Designing a minibinder for an SH2 domain-containing protein from Clupeocephala

Target sequence: LSLSFYHFLSLSLSLWYHGALSRSDAESLLTLCKESSYLVRISESSHSEYSLSLRCSCQGFMHMKFSQLKDGKYVLGQNSQPFGTIPEVIHYYTRHKLPIRGAEHLSLLFPVLVQTL

Starting binder sequence: SEIRDLYREIRRLMRRIRRLKRRAKRHSDELAPTIEIFLQDVYLQYKMALQEGASPDELRQLIRLIRRRLRRLEAEVERAEAAAQ

Computed backbone of the complex, before any changes:
Amino acid sequence: LSLSFYHFLSLSLSLWYHGALSRSDAESLLTLCKESSYLVRISESSHSEYSLSLRCSCQGFMHMKFSQLKDGKYVLGQNSQPFGTIPEVIHYYTRHKLPIRGAEHLSLLFPVLVQTL
Amino acid sequence: SEIRDLYREIRRLMRRIRRLKRRAKRHSDELAPTIEIFLQDVYLQYKMALQEGASPDELRQLIRLIRRRLRRLEAEVERAEAAAQ
Repeated sequence: LSLSFYHFLSLSLSLWYHGALSRSDAESLLTLCKESSYLVRISESSHSEYSLSLRCSCQGFMHMKFSQLKDGKYVLGQNSQPFGTIPEVIHYYTRHKLPIRGAEHLSLLFPVLVQTL
Repeated sequence: SEIRDLYREIRRLMRRIRRLKRRAKRHSDELAPTIEIFLQDVYLQYKMALQEGASPDELRQLIRLIRRRLRRLEAEVERAEAAAQ
């Protein structure tokens, strides 16, 4: 774990999290972004669940829910290891390829930051 | 001793964030999840600082960032509480 990566996460302090942004609005933002751009939002099915939205190709997007296990840990998709927190999942997959069919060549490289002043 | 005081302040801020989340839960379906993500991020930053042996300057910077975001979230919760009369 490098200090520059730690500093990047510290500077963002969840600025990749867009709250109640809809799936379609997430796609609108990601349309302007390159492959491997991502954001996290509240799931449309439940305000207690979170979803990852990812730009995965020239015209393609993927949306994945974070599943929460009985012990409170999070899994991204079906194949990830469990993590204690959502930021931990994000941190891990900035450095590793995604465990997601069709996106195995991608990492979470370019956060779409919430515009704040 | 200075480093110990800085880590103690981060722990105190995390407790304050937890209380704010509980307050928010009463008034907004969106604010509590937002505060939860913030708390998770602060906790991750705290763990990484311990693991990497962060300097006092790095810890002070982290505290400033936490306080700045916390003030914004507190204002949002206060507005939600006021709307509920």

All structures and binding effects described here are computed predictions, not measurements.

1. With the starting binder as the template, what does p.Arg72Lys do in helix 3, where Arg72 touches target Leu117 and hydrogen-bonds to its backbone? Prediction: Computed binding is about the same, and the template stays. Lys72 makes no lasting contact, which suggests that the arginine's link to the target's end contributes little.

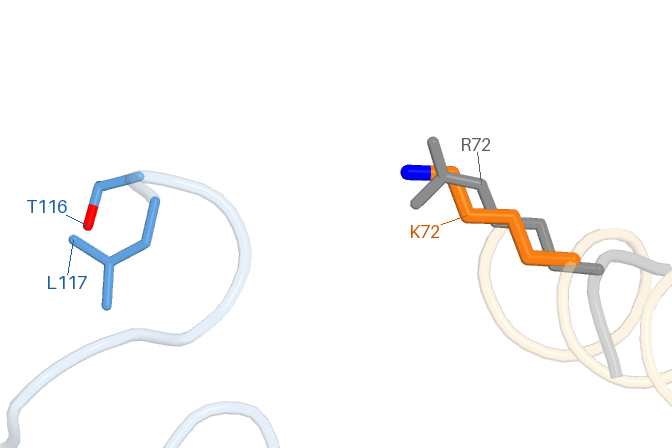
The p.Arg72Lys swap, with the old side chain in gray, the new one in orange, and target Thr116 and Leu117 in blue. Each close-up shows one of several predicted models, with close polar atoms joined by dashes; the discussion ignores those that don't recur across predictions.

2. Binder Glu30, in helix 2, rests against target Ala20. How does p.Glu30Val fare? Prediction: Computed binding goes up, and this design becomes the template. Val30 touches both Ala20 and Ile42 of the target, a nonpolar patch that probably suits valine better than a charged side chain. Elsewhere, binder Thr34 gains a hydrogen bond to target Tyr17, while binder Ile37 and Asp41 lose contact with target Trp16 and Pro87, respectively.

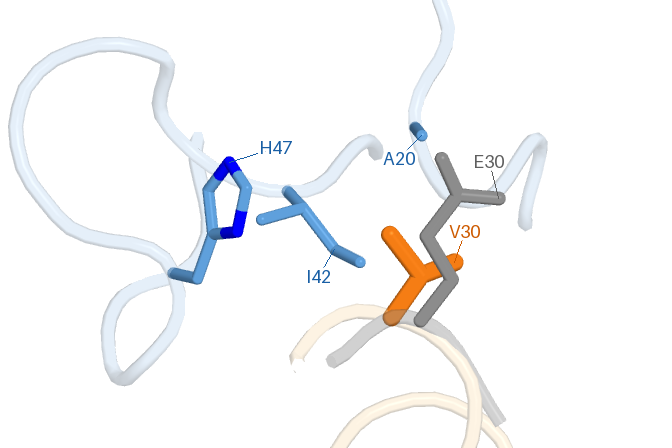
The p.Glu30Val swap beside target Ala20, Ile42 and His47.

3. In helix 2, binder Ile37 meets target Tyr17, Tyr50 and Ile86, while binder Gln40 lies against target Thr85 and Pro87 and hydrogen-bonds to Tyr74 and the Ile86 backbone. What follows from p.Ile37Leu with p.Gln40Ile? Prediction: The design ranks lower and is set aside. The binder shifts, and its Val30 leaves the nonpolar patch. Leu37 touches target Tyr17 and Pro87, and Ile40 keeps its nonpolar contacts without the hydrogen bonds. Either the altered shape at 37 or the missing amide at 40 could be responsible.

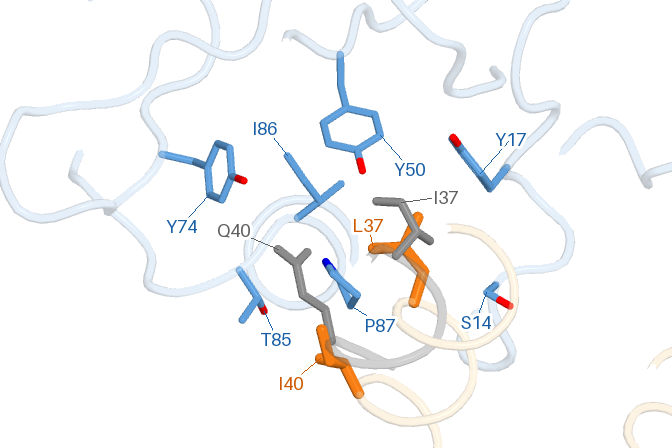
The p.Ile37Leu and p.Gln40Ile swaps among target Tyr17, Tyr50, Tyr74, Ile86 and Pro87.

4. What about p.Glu58Leu in helix 3, where the glutamate only grazes target Phe5? Prediction: The ranking hardly moves, so Glu58 stays. Leu58 settles against target Tyr6, and binder Asp29 hydrogen-bonds to target His47, but these contacts bring no evident benefit.

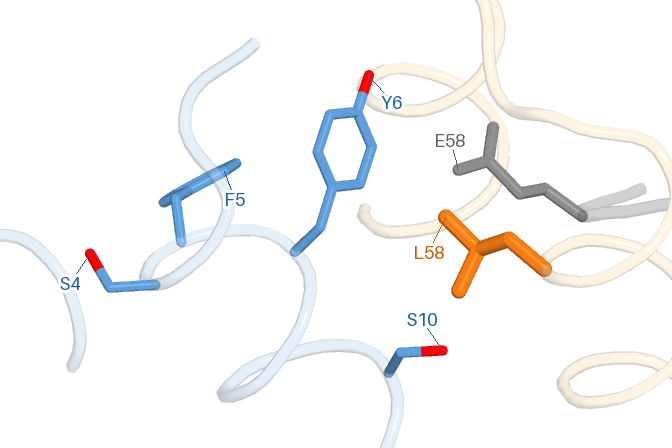
The p.Glu58Leu swap near target Phe5 and Tyr6.

5. Binder Pro33 sits against target Ile42 and Tyr50, with a backbone hydrogen bond to the latter. Further along helix 2, Gln45 touches target His7, Ser10 and Leu11, hydrogen-bonding to the first two. What happens with p.Pro33Met and p.Gln45Leu? Prediction: The design comes out level, and neither swap is kept. Met33 adds contacts with target His47, Ser48 and Glu49, while Leu45 meets target Phe8 and Ser12. The hydrogen bonds from binder positions 34 and 45 disappear, so gains and losses may cancel.

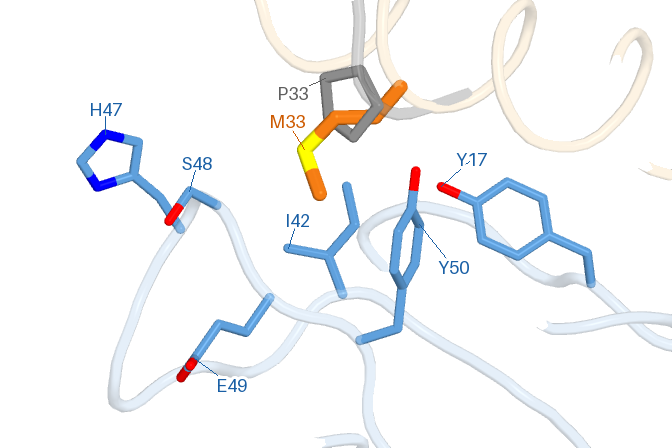
The p.Pro33Met swap with target Ile42, His47, Ser48, Glu49 and Tyr50.

6. Binder Gln45 contacts target His7, Ser10 and Leu11, and binder Leu65 in helix 3 also touches that leucine. How do p.Gln45His and p.Leu65Ser compare with the template? Prediction: Computed binding holds steady, and the template is retained. His45 lies against target Phe8, Leu9, Ser12 and Leu13 and hydrogen-bonds to the Phe8 backbone, while Ser65 just brushes target Leu13. This stretch of the target seems to accommodate different side chains without much preference.

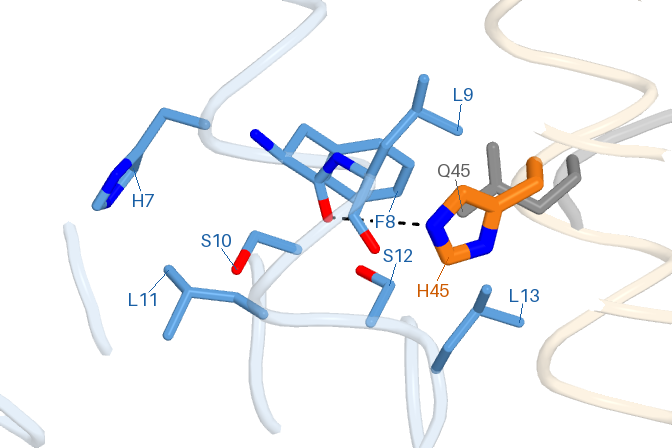
The p.Gln45His swap alongside target His7 through Leu13.

7. Binder Leu44, in helix 2, leans on target Pro87 and Glu88. What is the effect of p.Leu44Pro? Prediction: Computed binding goes down sharply, and the swap is dropped. The binder sits differently on the target, with Pro44 making no consistent contact. Proline lacks the backbone NH needed for helical hydrogen bonding, so it probably distorts the main binding helix.

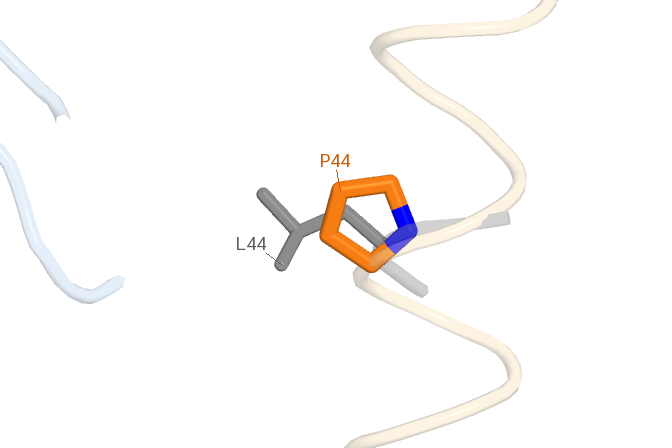
The p.Leu44Pro swap, with the old binder overlaid on the new pose and no target residue near enough to draw.

8. What if p.Pro33Met is paired with p.Leu44Phe, replacing the proline against target Ile42 and Tyr50 and the leucine against target Pro87 and Glu88? Prediction: The pair comes out ahead in the prediction and enters the template. Both positions keep their partners, with Met33 also reaching target His47 and Ser48, and Phe44 reaching target His91. The larger side chains plausibly cover more surface. Since Met33 brings no net gain in design 5, the aromatic ring may matter more, but neither swap is tested alone.

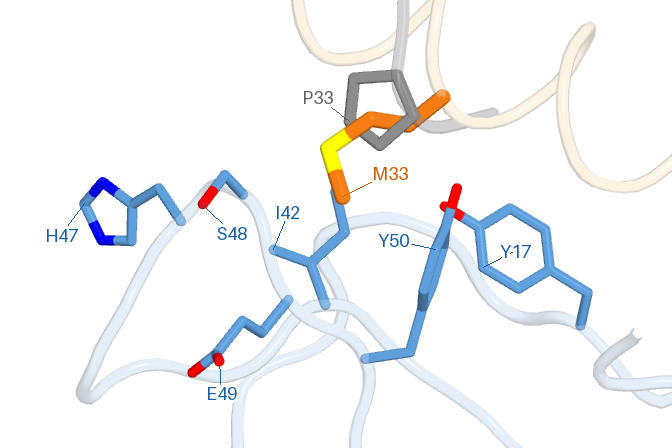
The p.Pro33Met swap facing target Ile42, His47, Ser48 and Tyr50.

9. Binder Ile37 now nestles among target Trp16, Tyr17, Tyr50 and Ile86, and binder Phe44 covers target Pro87, Glu88 and His91. Where do p.Ile37Ser and p.Phe44Ile lead? Prediction: The design ranks far lower and is discarded. The binder cannot be placed reliably, so its new contacts are unknown. A small polar serine would probably leave the hydrophobic site underfilled, though losing the ring at 44 may also contribute.

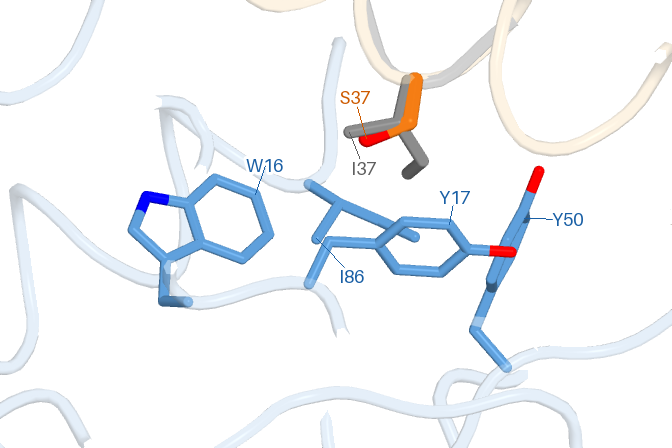
The p.Ile37Ser swap, overlaid on the earlier pose, with target Trp16, Tyr17, Tyr50 and Ile86.

10. What does p.Gln40Ile do alone, given that Gln40 touches target Tyr74, Thr85 and Pro87 and hydrogen-bonds to Tyr74 and the Ile86 backbone? Prediction: The swap is predicted to destabilize the complex greatly, so Gln40 stays. Ile40 still touches target Thr85 and Pro87, but its side chain cannot hydrogen-bond. The binder shifts, drawing its Val30 and Met33 off target Ile42, and new hydrogen bonds elsewhere do not compensate. The glutamine amide probably holds helix 2 in register.

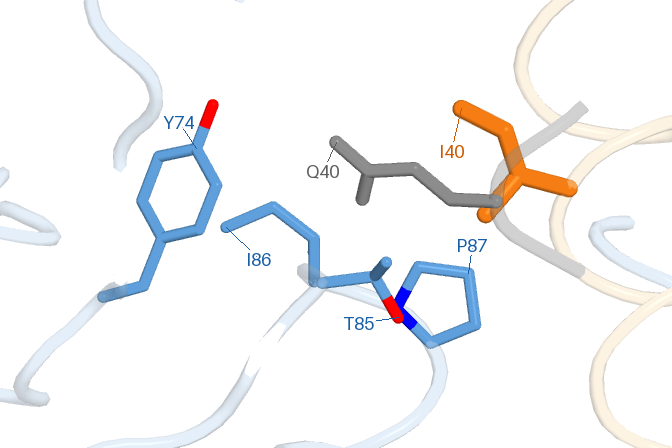
The p.Gln40Ile swap next to target Tyr74, Thr85, Ile86 and Pro87.

11. Binder Ala49, in helix 2, has no regular partner on the target. How does p.Ala49Gly turn out? Prediction: It roughly ties with the template and is not kept. Gly49 has no partner either, consistent with a position outside the interface.

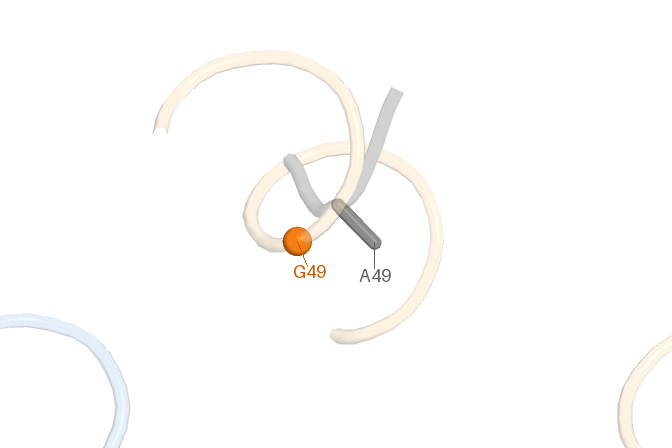
The p.Ala49Gly swap, with no target residue close enough to show.

12. And p.Met48Leu, at the neighboring position, where the template's methionine makes no sustained target contact? Prediction: Computed binding is essentially unchanged, and Met48 remains. Leu48 does not engage the target either, which likely explains the tie.

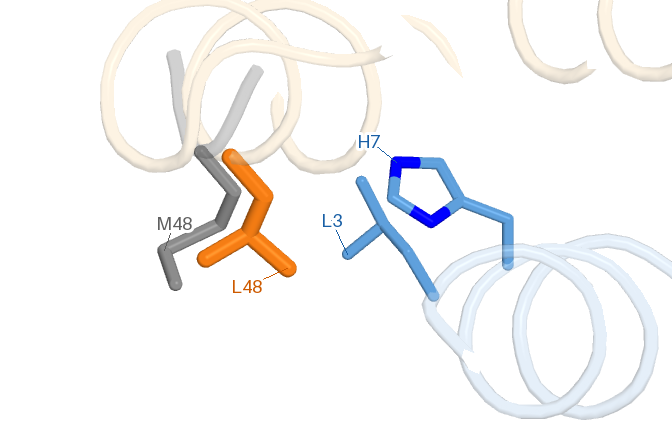
The p.Met48Leu swap with target Leu3 and His7.

13. Binder Met33 contacts target Ile42, His47, Ser48 and Tyr50, while binder Gln45 now only skims target Ser10. What comes of p.Met33Leu with p.Gln45Asn? Prediction: The design ranks alongside the template, which stays. Leu33 loses target His47 but keeps the other contacts and the backbone hydrogen bond to Tyr50. Asn45 lightly brushes target Phe8, Leu9 and Leu13. Leucine apparently covers this patch about as well as methionine.

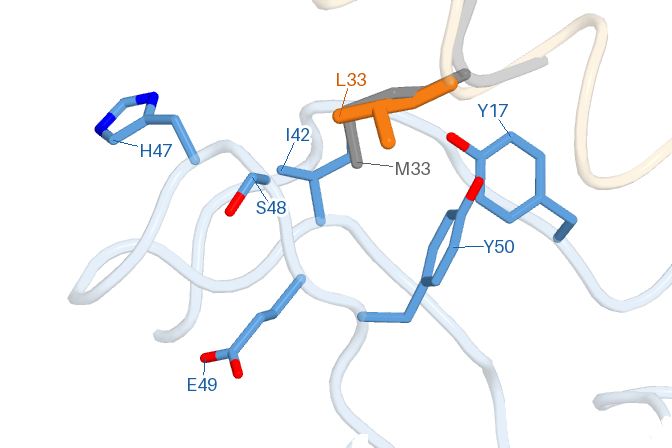
The p.Met33Leu swap beside target Ile42, His47, Ser48 and Tyr50.

14. In helix 2, binder Thr34 touches target Tyr17, and binder Asp41 touches target Pro87. What do p.Thr34Asp and p.Asp41Thr do together? Prediction: This design is predicted to bind more tightly and becomes the template. Asp34 adds a hydrogen bond to target Tyr17, while Thr41 fits against target Leu13 and Ser14 and hydrogen-bonds to the serine. A carboxylate pairs well with a tyrosine hydroxyl, and threonine offers both a methyl and a hydroxyl to a mixed surface, so either swap or both may help.

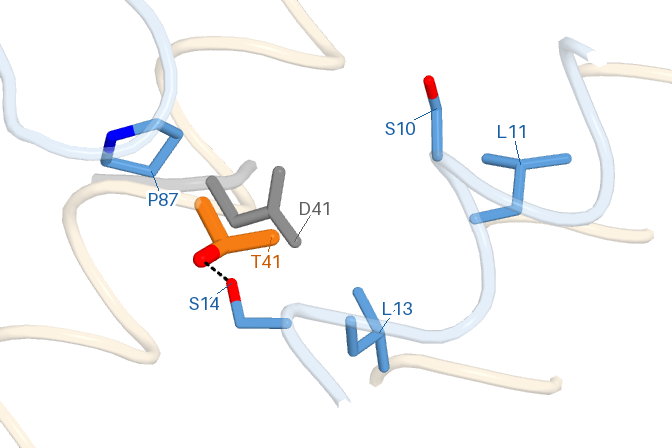
The p.Asp41Thr swap near target Leu13, Ser14 and Pro87.

15. Binder Phe44 rests on target Pro87, Glu88 and His91, whereas Glu52, later in helix 2, has no persistent target contact. How do p.Phe44Gln and p.Glu52Gly fare? Prediction: They come out far behind in the prediction, and both are dropped. No dependable arrangement of the complex emerges. Losing the aromatic surface is a plausible cause, although glycine could also loosen the helix.

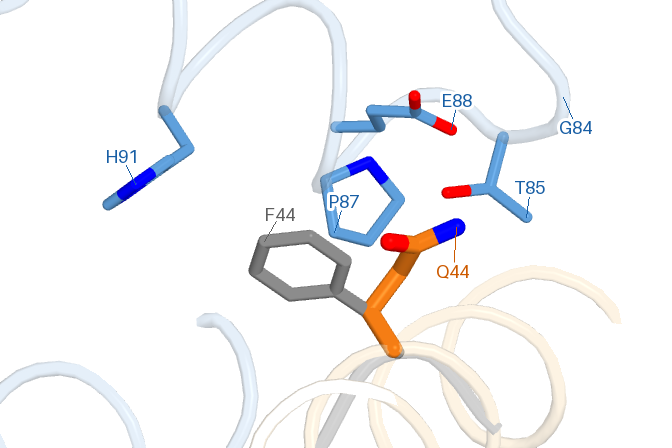
The p.Phe44Gln swap, superimposed on the earlier pose, with target Pro87, Glu88 and His91.

16. What if p.Thr41Asp and p.Phe44Leu restore the starting residues, replacing the threonine at target Leu13 and Ser14 and the ring at target Pro87, Glu88 and His91? Prediction: The design is predicted to bind more weakly, so the template stands. Asp41 hydrogen-bonds to target Ser14 and the backbone of Leu13 and Ser14, while Leu44 keeps target Pro87 and Glu88 but misses His91. The extra hydrogen bonds may not repay the lost ring contact or the cost of partly burying a charge, but the two swaps cannot be separated here.

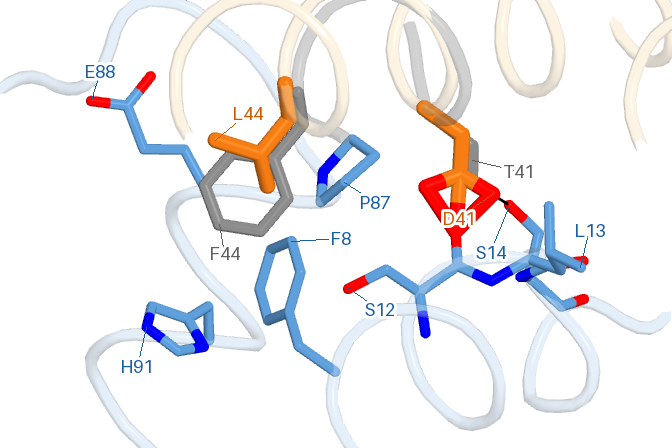
The p.Thr41Asp and p.Phe44Leu swaps with target Leu13, Ser14, Pro87, Glu88 and His91.

17. What results from p.Phe44Asp alone, at the ring that contacts target Pro87, Glu88 and His91? Prediction: Computed binding goes down steeply, and Phe44 is retained. Asp44 scarcely reaches target Pro87 and Glu88, and binder Gln40 no longer lies against target Tyr74. The short acidic side chain probably gives up nonpolar contact and may be repelled by target Glu88.

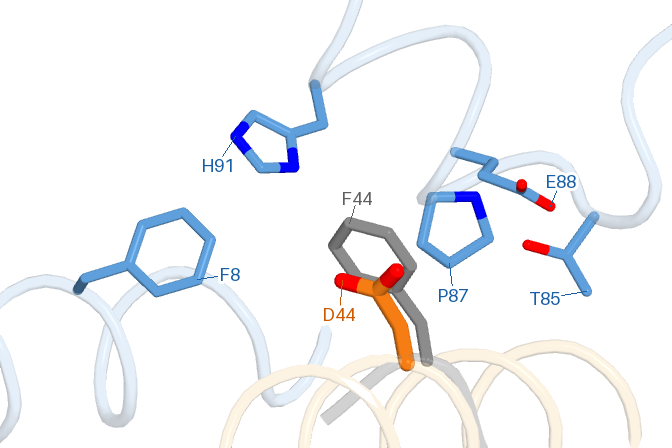
The p.Phe44Asp swap opposite target Pro87, Glu88 and His91.

The best binder overall is design 14, which carries p.Glu30Val, p.Pro33Met, p.Thr34Asp, p.Asp41Thr and p.Leu44Phe. It ranks far higher than the starting binder, and its interface is predicted with confidence.

Final binder sequence: SEIRDLYREIRRLMRRIRRLKRRAKRHSDVLAMDIEIFLQTVYFQYKMALQEGASPDELRQLIRLIRRRLRRLEAEVERAEAAAQ

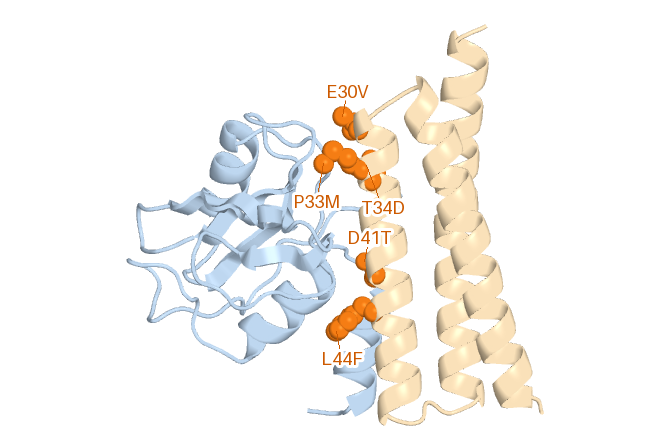
The whole final complex, with the target in pale blue, the binder in pale orange, and side chains that differ from the start as orange spheres.

What does this target want from a binder? The predictions favor an unbroken helix 2 carrying nearly the whole interface. At its center, they favor Gln40, whose amide bonds to target Tyr74 and the Ile86 backbone. On either side they favor hydrophobic Ile37 against target Tyr17, Tyr50 and Ile86, and aromatic Phe44 over target Pro87, Glu88 and His91, although Ile37 is only ever changed alongside another residue.

Around this core, the predictions favor a small nonpolar valine at binder position 30 and accept methionine or leucine at 33, both beside target Ile42. Binder Asp34 and Thr41 are favored as a pair, hydrogen-bonding to target Tyr17 and Ser14. The swaps tried at binder positions 45, 48, 49, 58, 65 and 72 make little computed difference. The predictions argue against proline or aspartate at 44, isoleucine at 40 and, less certainly because those swaps come in pairs, serine at 37 or glutamine at 44.